Fitting a nanobody to a PadR family protein

A surface that mixes charged side chains, hydrophobic patches and an exposed strand asks several things of a binder at once. Covering the hydrophobic parts also strips water from nearby polar groups, which then need new partners. That was the problem posed by this target, a bacterial transcription regulator PadR N-terminal domain-containing protein. All structures and binding outcomes here came from computation, not measurement.

The target sequence: MFEGSKLANKYKIKKCECPSGKMIRFVEPCLLFFLSQGNSYGYELMTRLNNFGFQKTKPDPAMVYRTLRYLEKDKFVESNWDTNGTGPAKRNYSLTDKGFGLLHSWAEGIELRKQVLEKFLKEYKQHFKKNR

The starting nanobody: QVKLEESGGGLVQAGGSLRLSCAASERIEGAYVMAWFRQAPGAEREFVAVIGRLLKLSYYADSVKGRFTISRDNAKVTVYLQMNNLKREDTAVYFCAVIKFDLGDDGYTVTFYWGQGTQVTVSS

Co-folded model of the target and the binder:
């Protein structure tokens, strides 16, 4: 019975340890987004990330698979082995319902950050335009 | 601690309508979405609908598209689910959720706040 025992689930997800130090490449939200469009194998997700065009630097494969592992541990993503082909078994990833919620909350967070950056540029331009 | 209170559940005949409401106990700052999930007996909790605070976009599970409408009160942390043309398969406990996203420079935190649930029963 689901009553009164737990009213909040908190997930703290640390940034990838990439050298650039930004929330950068947006690996996690992109993976969630790609999986919202259909189940996918790891190599397909890598290809889509490389084509997304955030930066000239391609995402580190180890970082991508580590991100998928973290998402699966917290049940935002599921996976299973697909053995239907003639080649080696492949790990097929799918977005869970909880993961779908996470994706949309990510989009809200990105929008909020975007608004802050836009406010800065608007005020910057106003200030220096005034002193011309 | 944010608490969520659902209301509006009940017994309804197939083809009928219900309107669910959910209110947060306090204001929530920043980025979050409000959502409805449901859980039928013996099943896993499943997504129903979500609405964003800032993007003002709504998304629905395929099973409810065209029949359910999610909306929110702009002045409060309150979400509604208008359920029309109800079917027996819509019978479930409906849970309100707030999914709060806190984005930092070095990482992020996401918190799922859940309501206690409100029963919706659709009879033939």
């Amino acid at each position: 019975m689901f009553e009164g025992s737990k009213l909040a689930n908190k997930y703290k997800i640390k940034k990838c340890e990439c050298p650039s130090g930004k929330m950068i490449r947006f690996v996690e939200p992109c993976l969630l987004f790609f999986l919202s469009q259909g189940n996918s194998y790891g190599y397909e997700l890598m290809t889509r990330l490389n084509n997304f065009g955030f930066q000239k630097t391609k995402p580190d494969p180890a970082m991508v698979y580590r991100t998928l592992r973290y998402l699966e541990k917290d049940k935002f993503v599921e996976s299973n082995w697909d053995t239907n082909g003639t080649g080696p078994a492949k790990r097929n990833y799918s977005l869970t319902d909880k993961g779908f919620g996470l994706l949309h909350s990510w989009a809200e967070g990105i929008e909020l950050r975007k608004q802050v950056l836009e406010k800065f540029l608007k005020e910057y331009k106003q200030h220096f335009k005034k002193n011309r | 601690q944010v608490k969520l209170e659902e209301s509006g559940g009940g017994l309804v005949q197939a083809g009928g309508s219900l309107r669910l409401s959910c209110a947060a106990s306090e204001r929530i700052e920043g980025a979050y979405v409000m959502a409805w999930f449901r859980q039928a007996p013996g099943a896993e909790r499943e997504f129903v609908a979500v609405i964003g605070r800032l993007l003002k976009l709504s998304y629905y599970a395929d099973s409810v598209k065209g029949r359910f409408t999610i909306s929110r009160d702009n002045a409060k942390v309150t979400v509604y689910l208008q359920m029309n043309n109800l079917k027996r398969e819509d019978t479930a406990v409906y849970f309100c959720a707030v999914i709060k996203f806190d984005l930092g420079d070095d990482g992020y935190t996401v918190t799922f706040y859940w309501g206690q649930g409100t029963q919706v029963t659709v009879s033939s």

Numbering runs sequentially along each chain, with no antibody scheme. In the starting model, the binder's CDR1 and CDR2 loops lay against the target helix bearing H104 and E108, while CDR3 paired with the target backbone from N9 to K15. Each round made one mutation in the running best, which was kept only if it ranked higher.

Round 1 tried A31P in CDR1, where alanine rested against target E108 and L112. The variant ranked lower. Proline kept those contacts and added target G109, so the cost may have come from its ring constraining the loop.

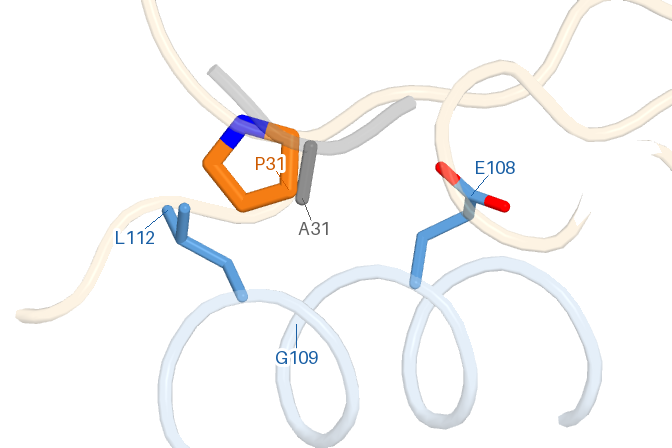
A31P beside target E108, G109 and L112, with the old side chain gray, the new one orange and target residues blue. Each close-up shows one of several predicted models, with close polar atoms joined by dashes; a bond that most other predictions lack is treated as absent in the text.

In round 2, F101K replaced a CDR3 phenylalanine lying on target S105, W106 and G109. Predicted affinity was essentially unchanged. Lysine still reached S105 and W106, suggesting that its hydrocarbon stem could stand in for the ring.

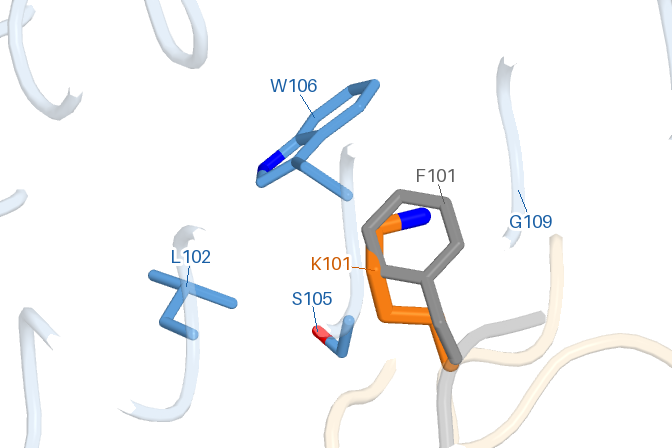
F101K with target S105, W106 and G109.

Round 3 brought D106T to CDR3, at a residue whose backbone hydrogen-bonded to that of target K15. The ranking held about level. Threonine only grazed target C16, E17 and P19, and backbone bonds to target K15 and I13 disappeared. This end of the pairing seemed able to loosen at little cost.

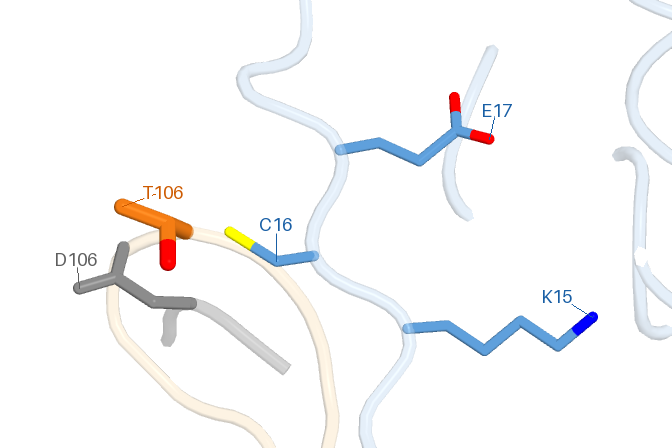
D106T near target K15, C16 and E17.

Round 4 tested Y59D in CDR2, where tyrosine leaned on target F100 and H104. Predicted affinity increased, and this became the running best. Aspartate touched only H104. A smaller polar group may have suited the histidine's surroundings, although the contacts alone did not explain the gain.

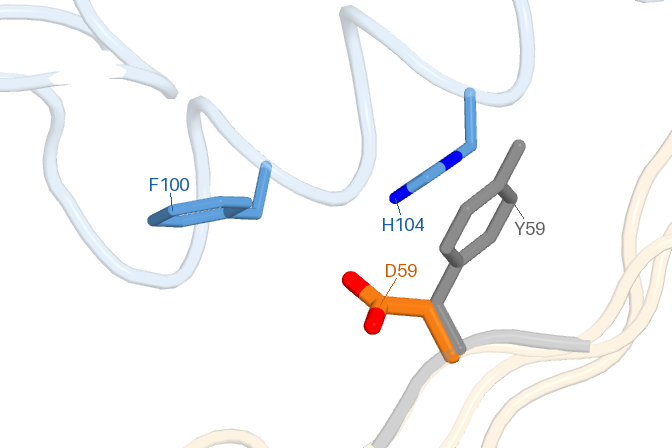
Y59D with target F100 and H104.

Round 5 made R53K, at a CDR2 residue that hydrogen-bonded through its backbone to target E108. The calculation had no clear preference. Lysine preserved both the positive charge and the bond, which did not involve the side chain.

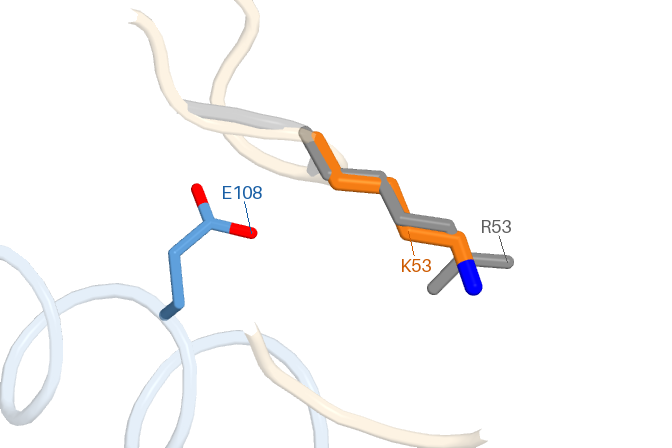
R53K beside target E108.

In round 6, G52K changed the neighboring glycine, which scarcely met target E108. The calculation disfavored it. Lysine contacted E108 and hydrogen-bonded to target H104, but these gains perhaps could not repay the loss of glycine's compactness and backbone freedom.

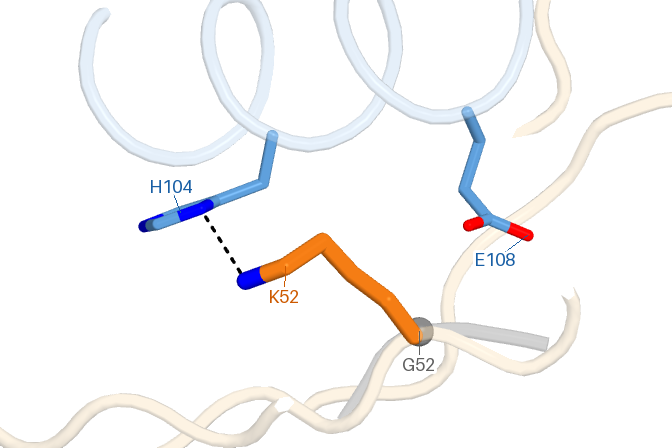
G52K with target H104 and E108.

Round 7 returned to the binder phenylalanine over target S105, W106 and G109, with F101S. Predicted affinity decreased. Serine hydrogen-bonded to S105 but no longer reached W106, and binder Y108 lost its hold on target E28. Since lysine had been tolerated, serine was probably too short to cover this patch.

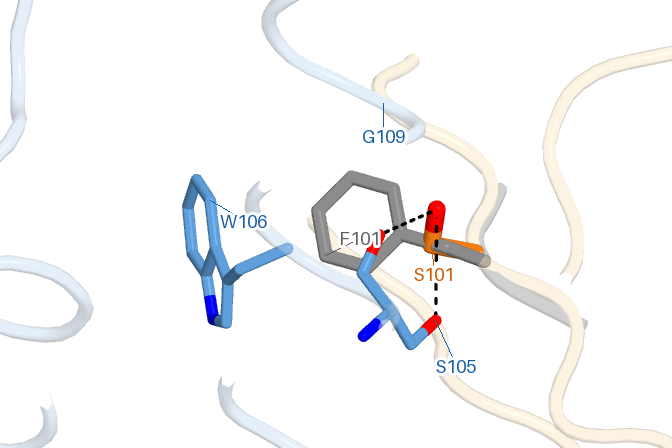
F101S with target S105, W106 and G109.

Round 8 introduced L55E in CDR2. The leucine lay against target A107 and E111, with its backbone bonded to target E108. This design ranked far lower, and the complex could not be modelled reliably. A plausible cause was replacing a hydrophobic group with a negative charge beside the target's glutamates.

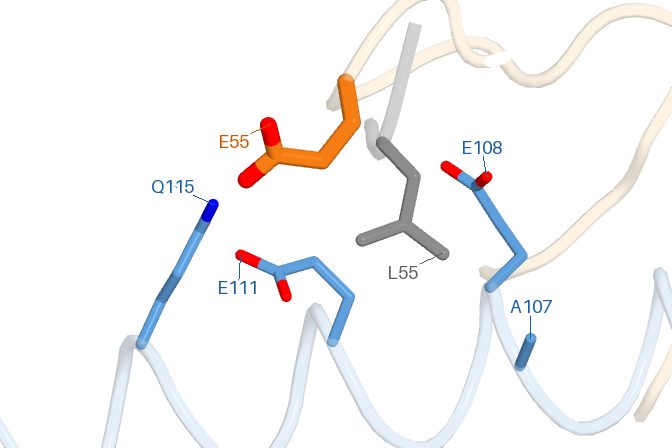
L55E near target A107, E108 and E111.

Round 9 tried Y32R, at a CDR1 tyrosine that only brushed target E108. It was disfavored by the calculation. Despite its opposite charge, arginine formed no salt bridge with E108, and binder A31 lost contact with target L112. The tyrosine may have helped to shape the loop.

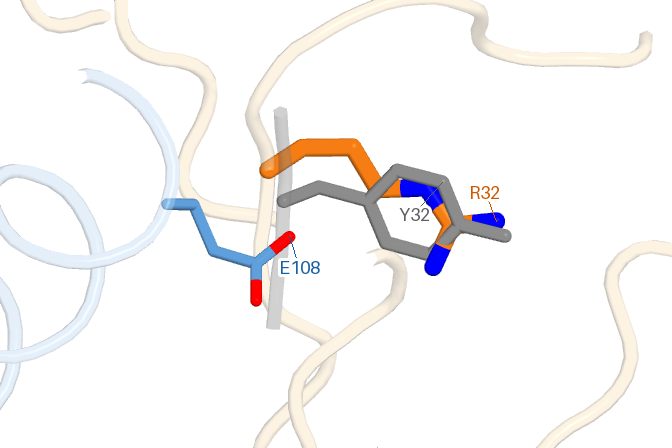
Y32R beside target E108.

In round 10, Y108L replaced a CDR3 tyrosine that hydrogen-bonded to target E28 and touched target I13, K15, L102 and W106. The result ranked lower. Leucine retained backbone pairing with I13 and contact with W106 but lost E28, K15 and L102, probably for want of reach and a polar tip.

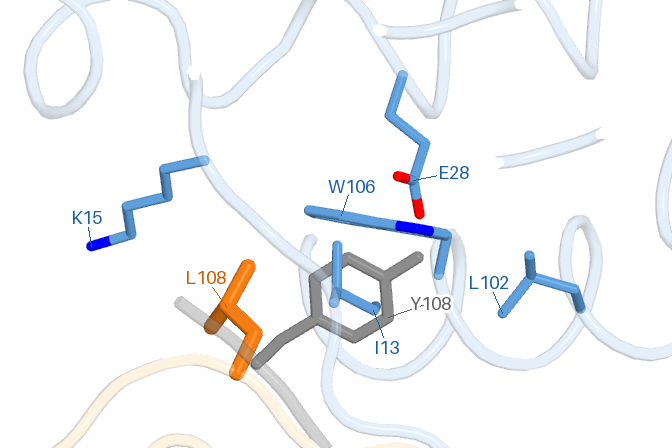
Y108L among target I13, K15, E28, L102 and W106.

Round 11 made F112E in CDR3, where the ring nestled among target Y11, F76 and K98. Predicted affinity fell. Glutamate kept the backbone bond to target N9 and hydrogen-bonded to Y11, but gave up F76 and K98. A charged group was likely a poor substitute in this largely aromatic setting.

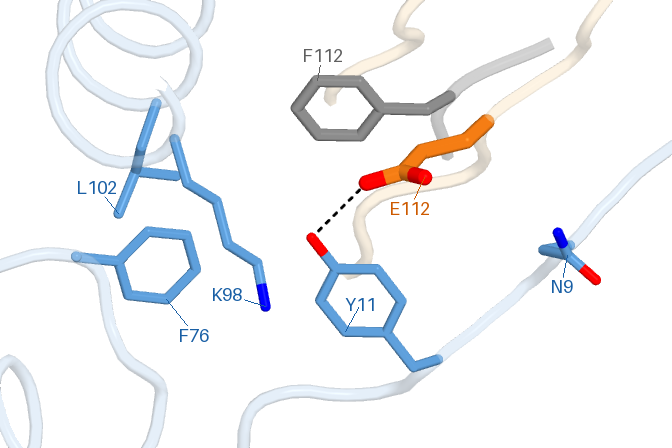
F112E with target N9, Y11, F76 and K98.

Round 12 tested V110P, at a CDR3 valine that paired with the backbone of target Y11 and touched target L102. The mutation ranked lower. Proline kept only L102, the binder shifted, and pairing with target Y11, I13 and K15 was lost. Proline has no amide hydrogen to donate, which probably helped unzip the strand.

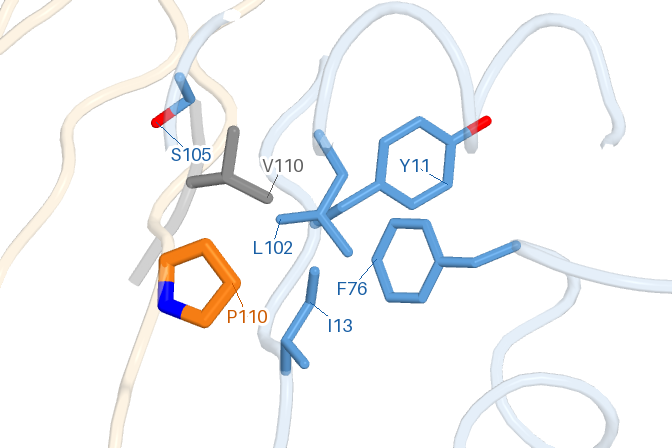
V110P with target Y11, I13 and L102.

In round 13, Y113R altered a CDR3 tyrosine resting on target A8. Predicted affinity stayed about the same. Arginine merely skimmed target L7 and A8, suggesting that the ring's contact had contributed little.

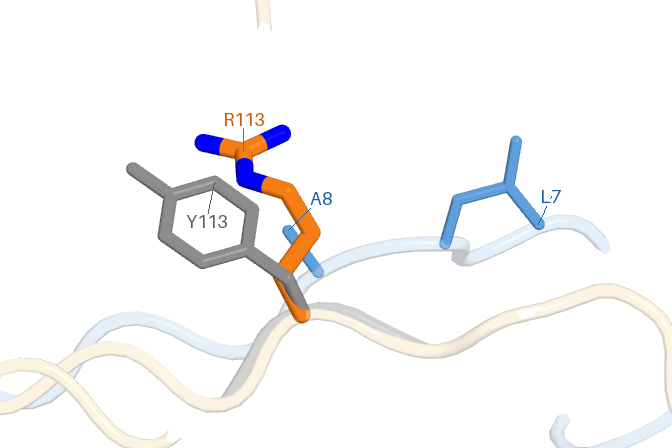
Y113R near target L7 and A8.

Round 14 applied F101M to the binder phenylalanine covering target S105, W106 and G109. The calculation favored it, and it joined Y59D in the running best. Methionine held the same contacts, while binder L103 settled onto W106 and G109, although hydrogen bonds to target I13 and N9 were lost elsewhere. A long, flexible, uncharged chain may have covered the patch while leaving room for its neighbor.

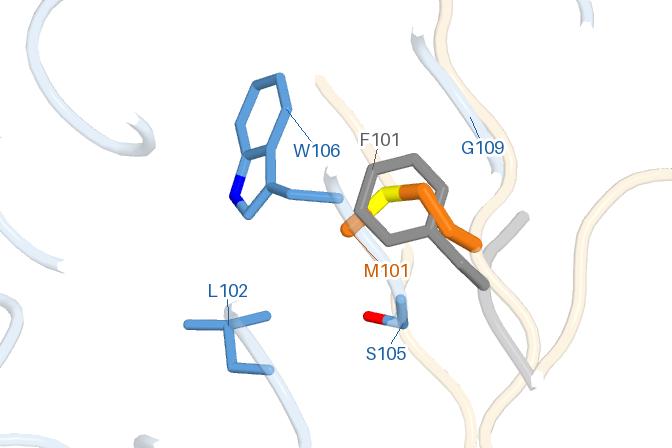
F101M with target S105, W106 and G109.

Round 15 tried D59T, at the binder aspartate that by now both touched and hydrogen-bonded to target H104. The ranking hardly moved, so aspartate stayed. Threonine kept the contact without the bond, hinting that the earlier gain owed more to removing tyrosine's bulk than to adding charge.

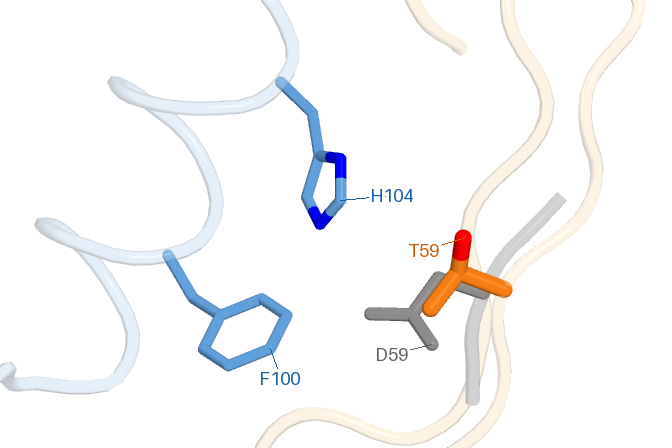
D59T with target F100 and H104.

Round 16 revisited the CDR1 alanine beside target E108 and L112, with A31Y. Predicted affinity decreased sharply. Tyrosine touched target G109 and L112, while binder L103 lost G109. The large ring may have crowded this spot, and with proline also disfavored, a small, unconstraining residue seemed to fit best.

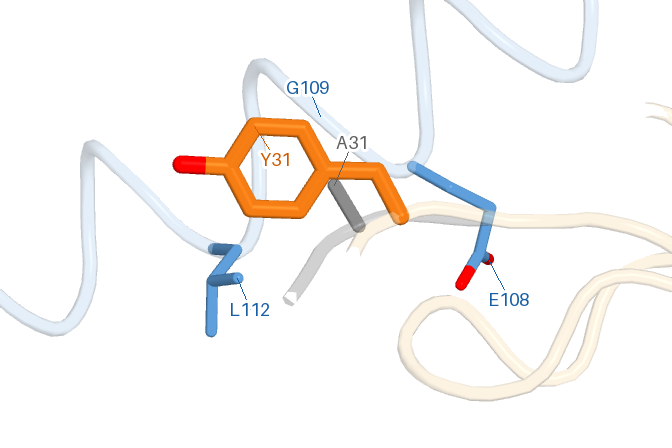
A31Y beside target E108, G109 and L112.

In round 17, Y108R replaced the CDR3 tyrosine, which at this stage hydrogen-bonded to target E28 and lay against target W106. It ranked higher and became the running best. Arginine formed a salt bridge with E28, bonded to the backbones of target Y11 and I13, and touched I13 and W106. Unlike leucine, it apparently supplied both a hydrocarbon stem and a partner for the acid.

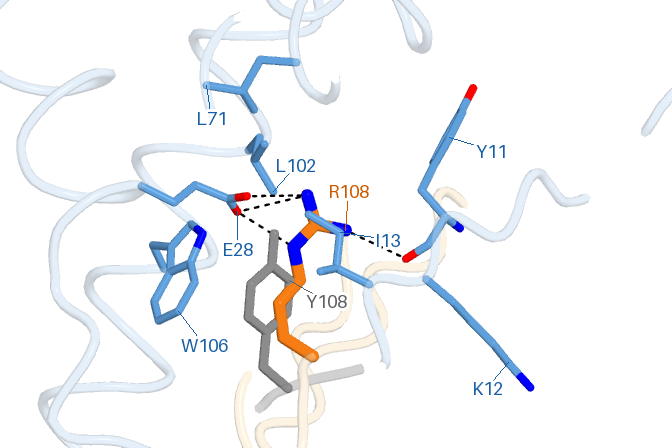
Y108R among target Y11, I13, E28 and W106.

Round 18 made I99L in CDR3, where isoleucine sat against target G101 and S105. The calculation disfavored the swap. Leucine kept only G101, and binder T109 and W114 lost contacts along the target strand. Because these side chains are isomers, the position of the branch probably mattered.

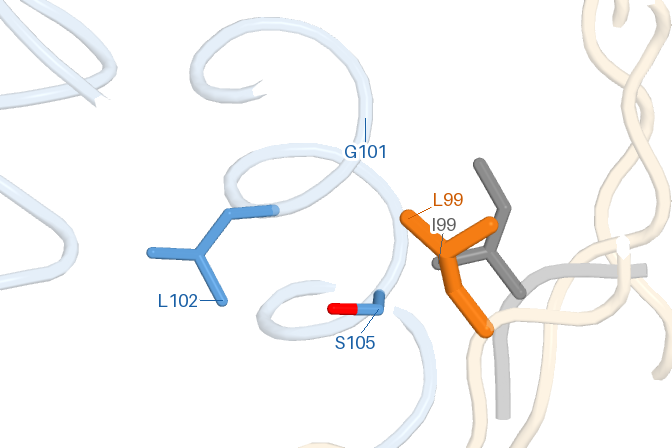
I99L with target G101, L102 and S105.

The best design overall was Y59D/F101M/Y108R, which ranked far higher than the starting nanobody and had a confidently predicted interface.

Its sequence: QVKLEESGGGLVQAGGSLRLSCAASERIEGAYVMAWFRQAPGAEREFVAVIGRLLKLSDYADSVKGRFTISRDNAKVTVYLQMNNLKREDTAVYFCAVIKMDLGDDGRTVTFYWGQGTQVTVSS

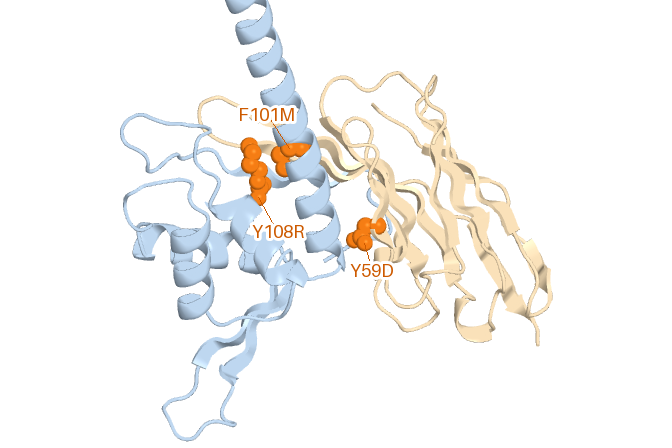
The final complex, with the target pale blue, the binder pale orange and the Y59D/F101M/Y108R side chains as orange spheres.

The predictions favored a binder that held the target's strand and helix together. Along the strand, binder R108, V110, F112 and W114 paired backbone to backbone with target I13, Y11, N9 and L7. Binder position 108 did best with a long, positive side chain reaching target E28, and position 112 with an aromatic ring against target Y11 and F76.

On the helix, the calculation preferred a long, flexible hydrophobic residue at binder position 101, isoleucine at 99, leucine at 55 and a small polar residue at 59, with the CDR2 backbone bonding to target E108. Binder positions 53, 106 and 113 tolerated the substitutions tried. The predictions argued against bulk or rigidity at binder 31, a long side chain at 52, arginine at 32, a short residue at 101, proline within the paired strand, and negative charge at 112 or, especially, at 55 beside the target's glutamates.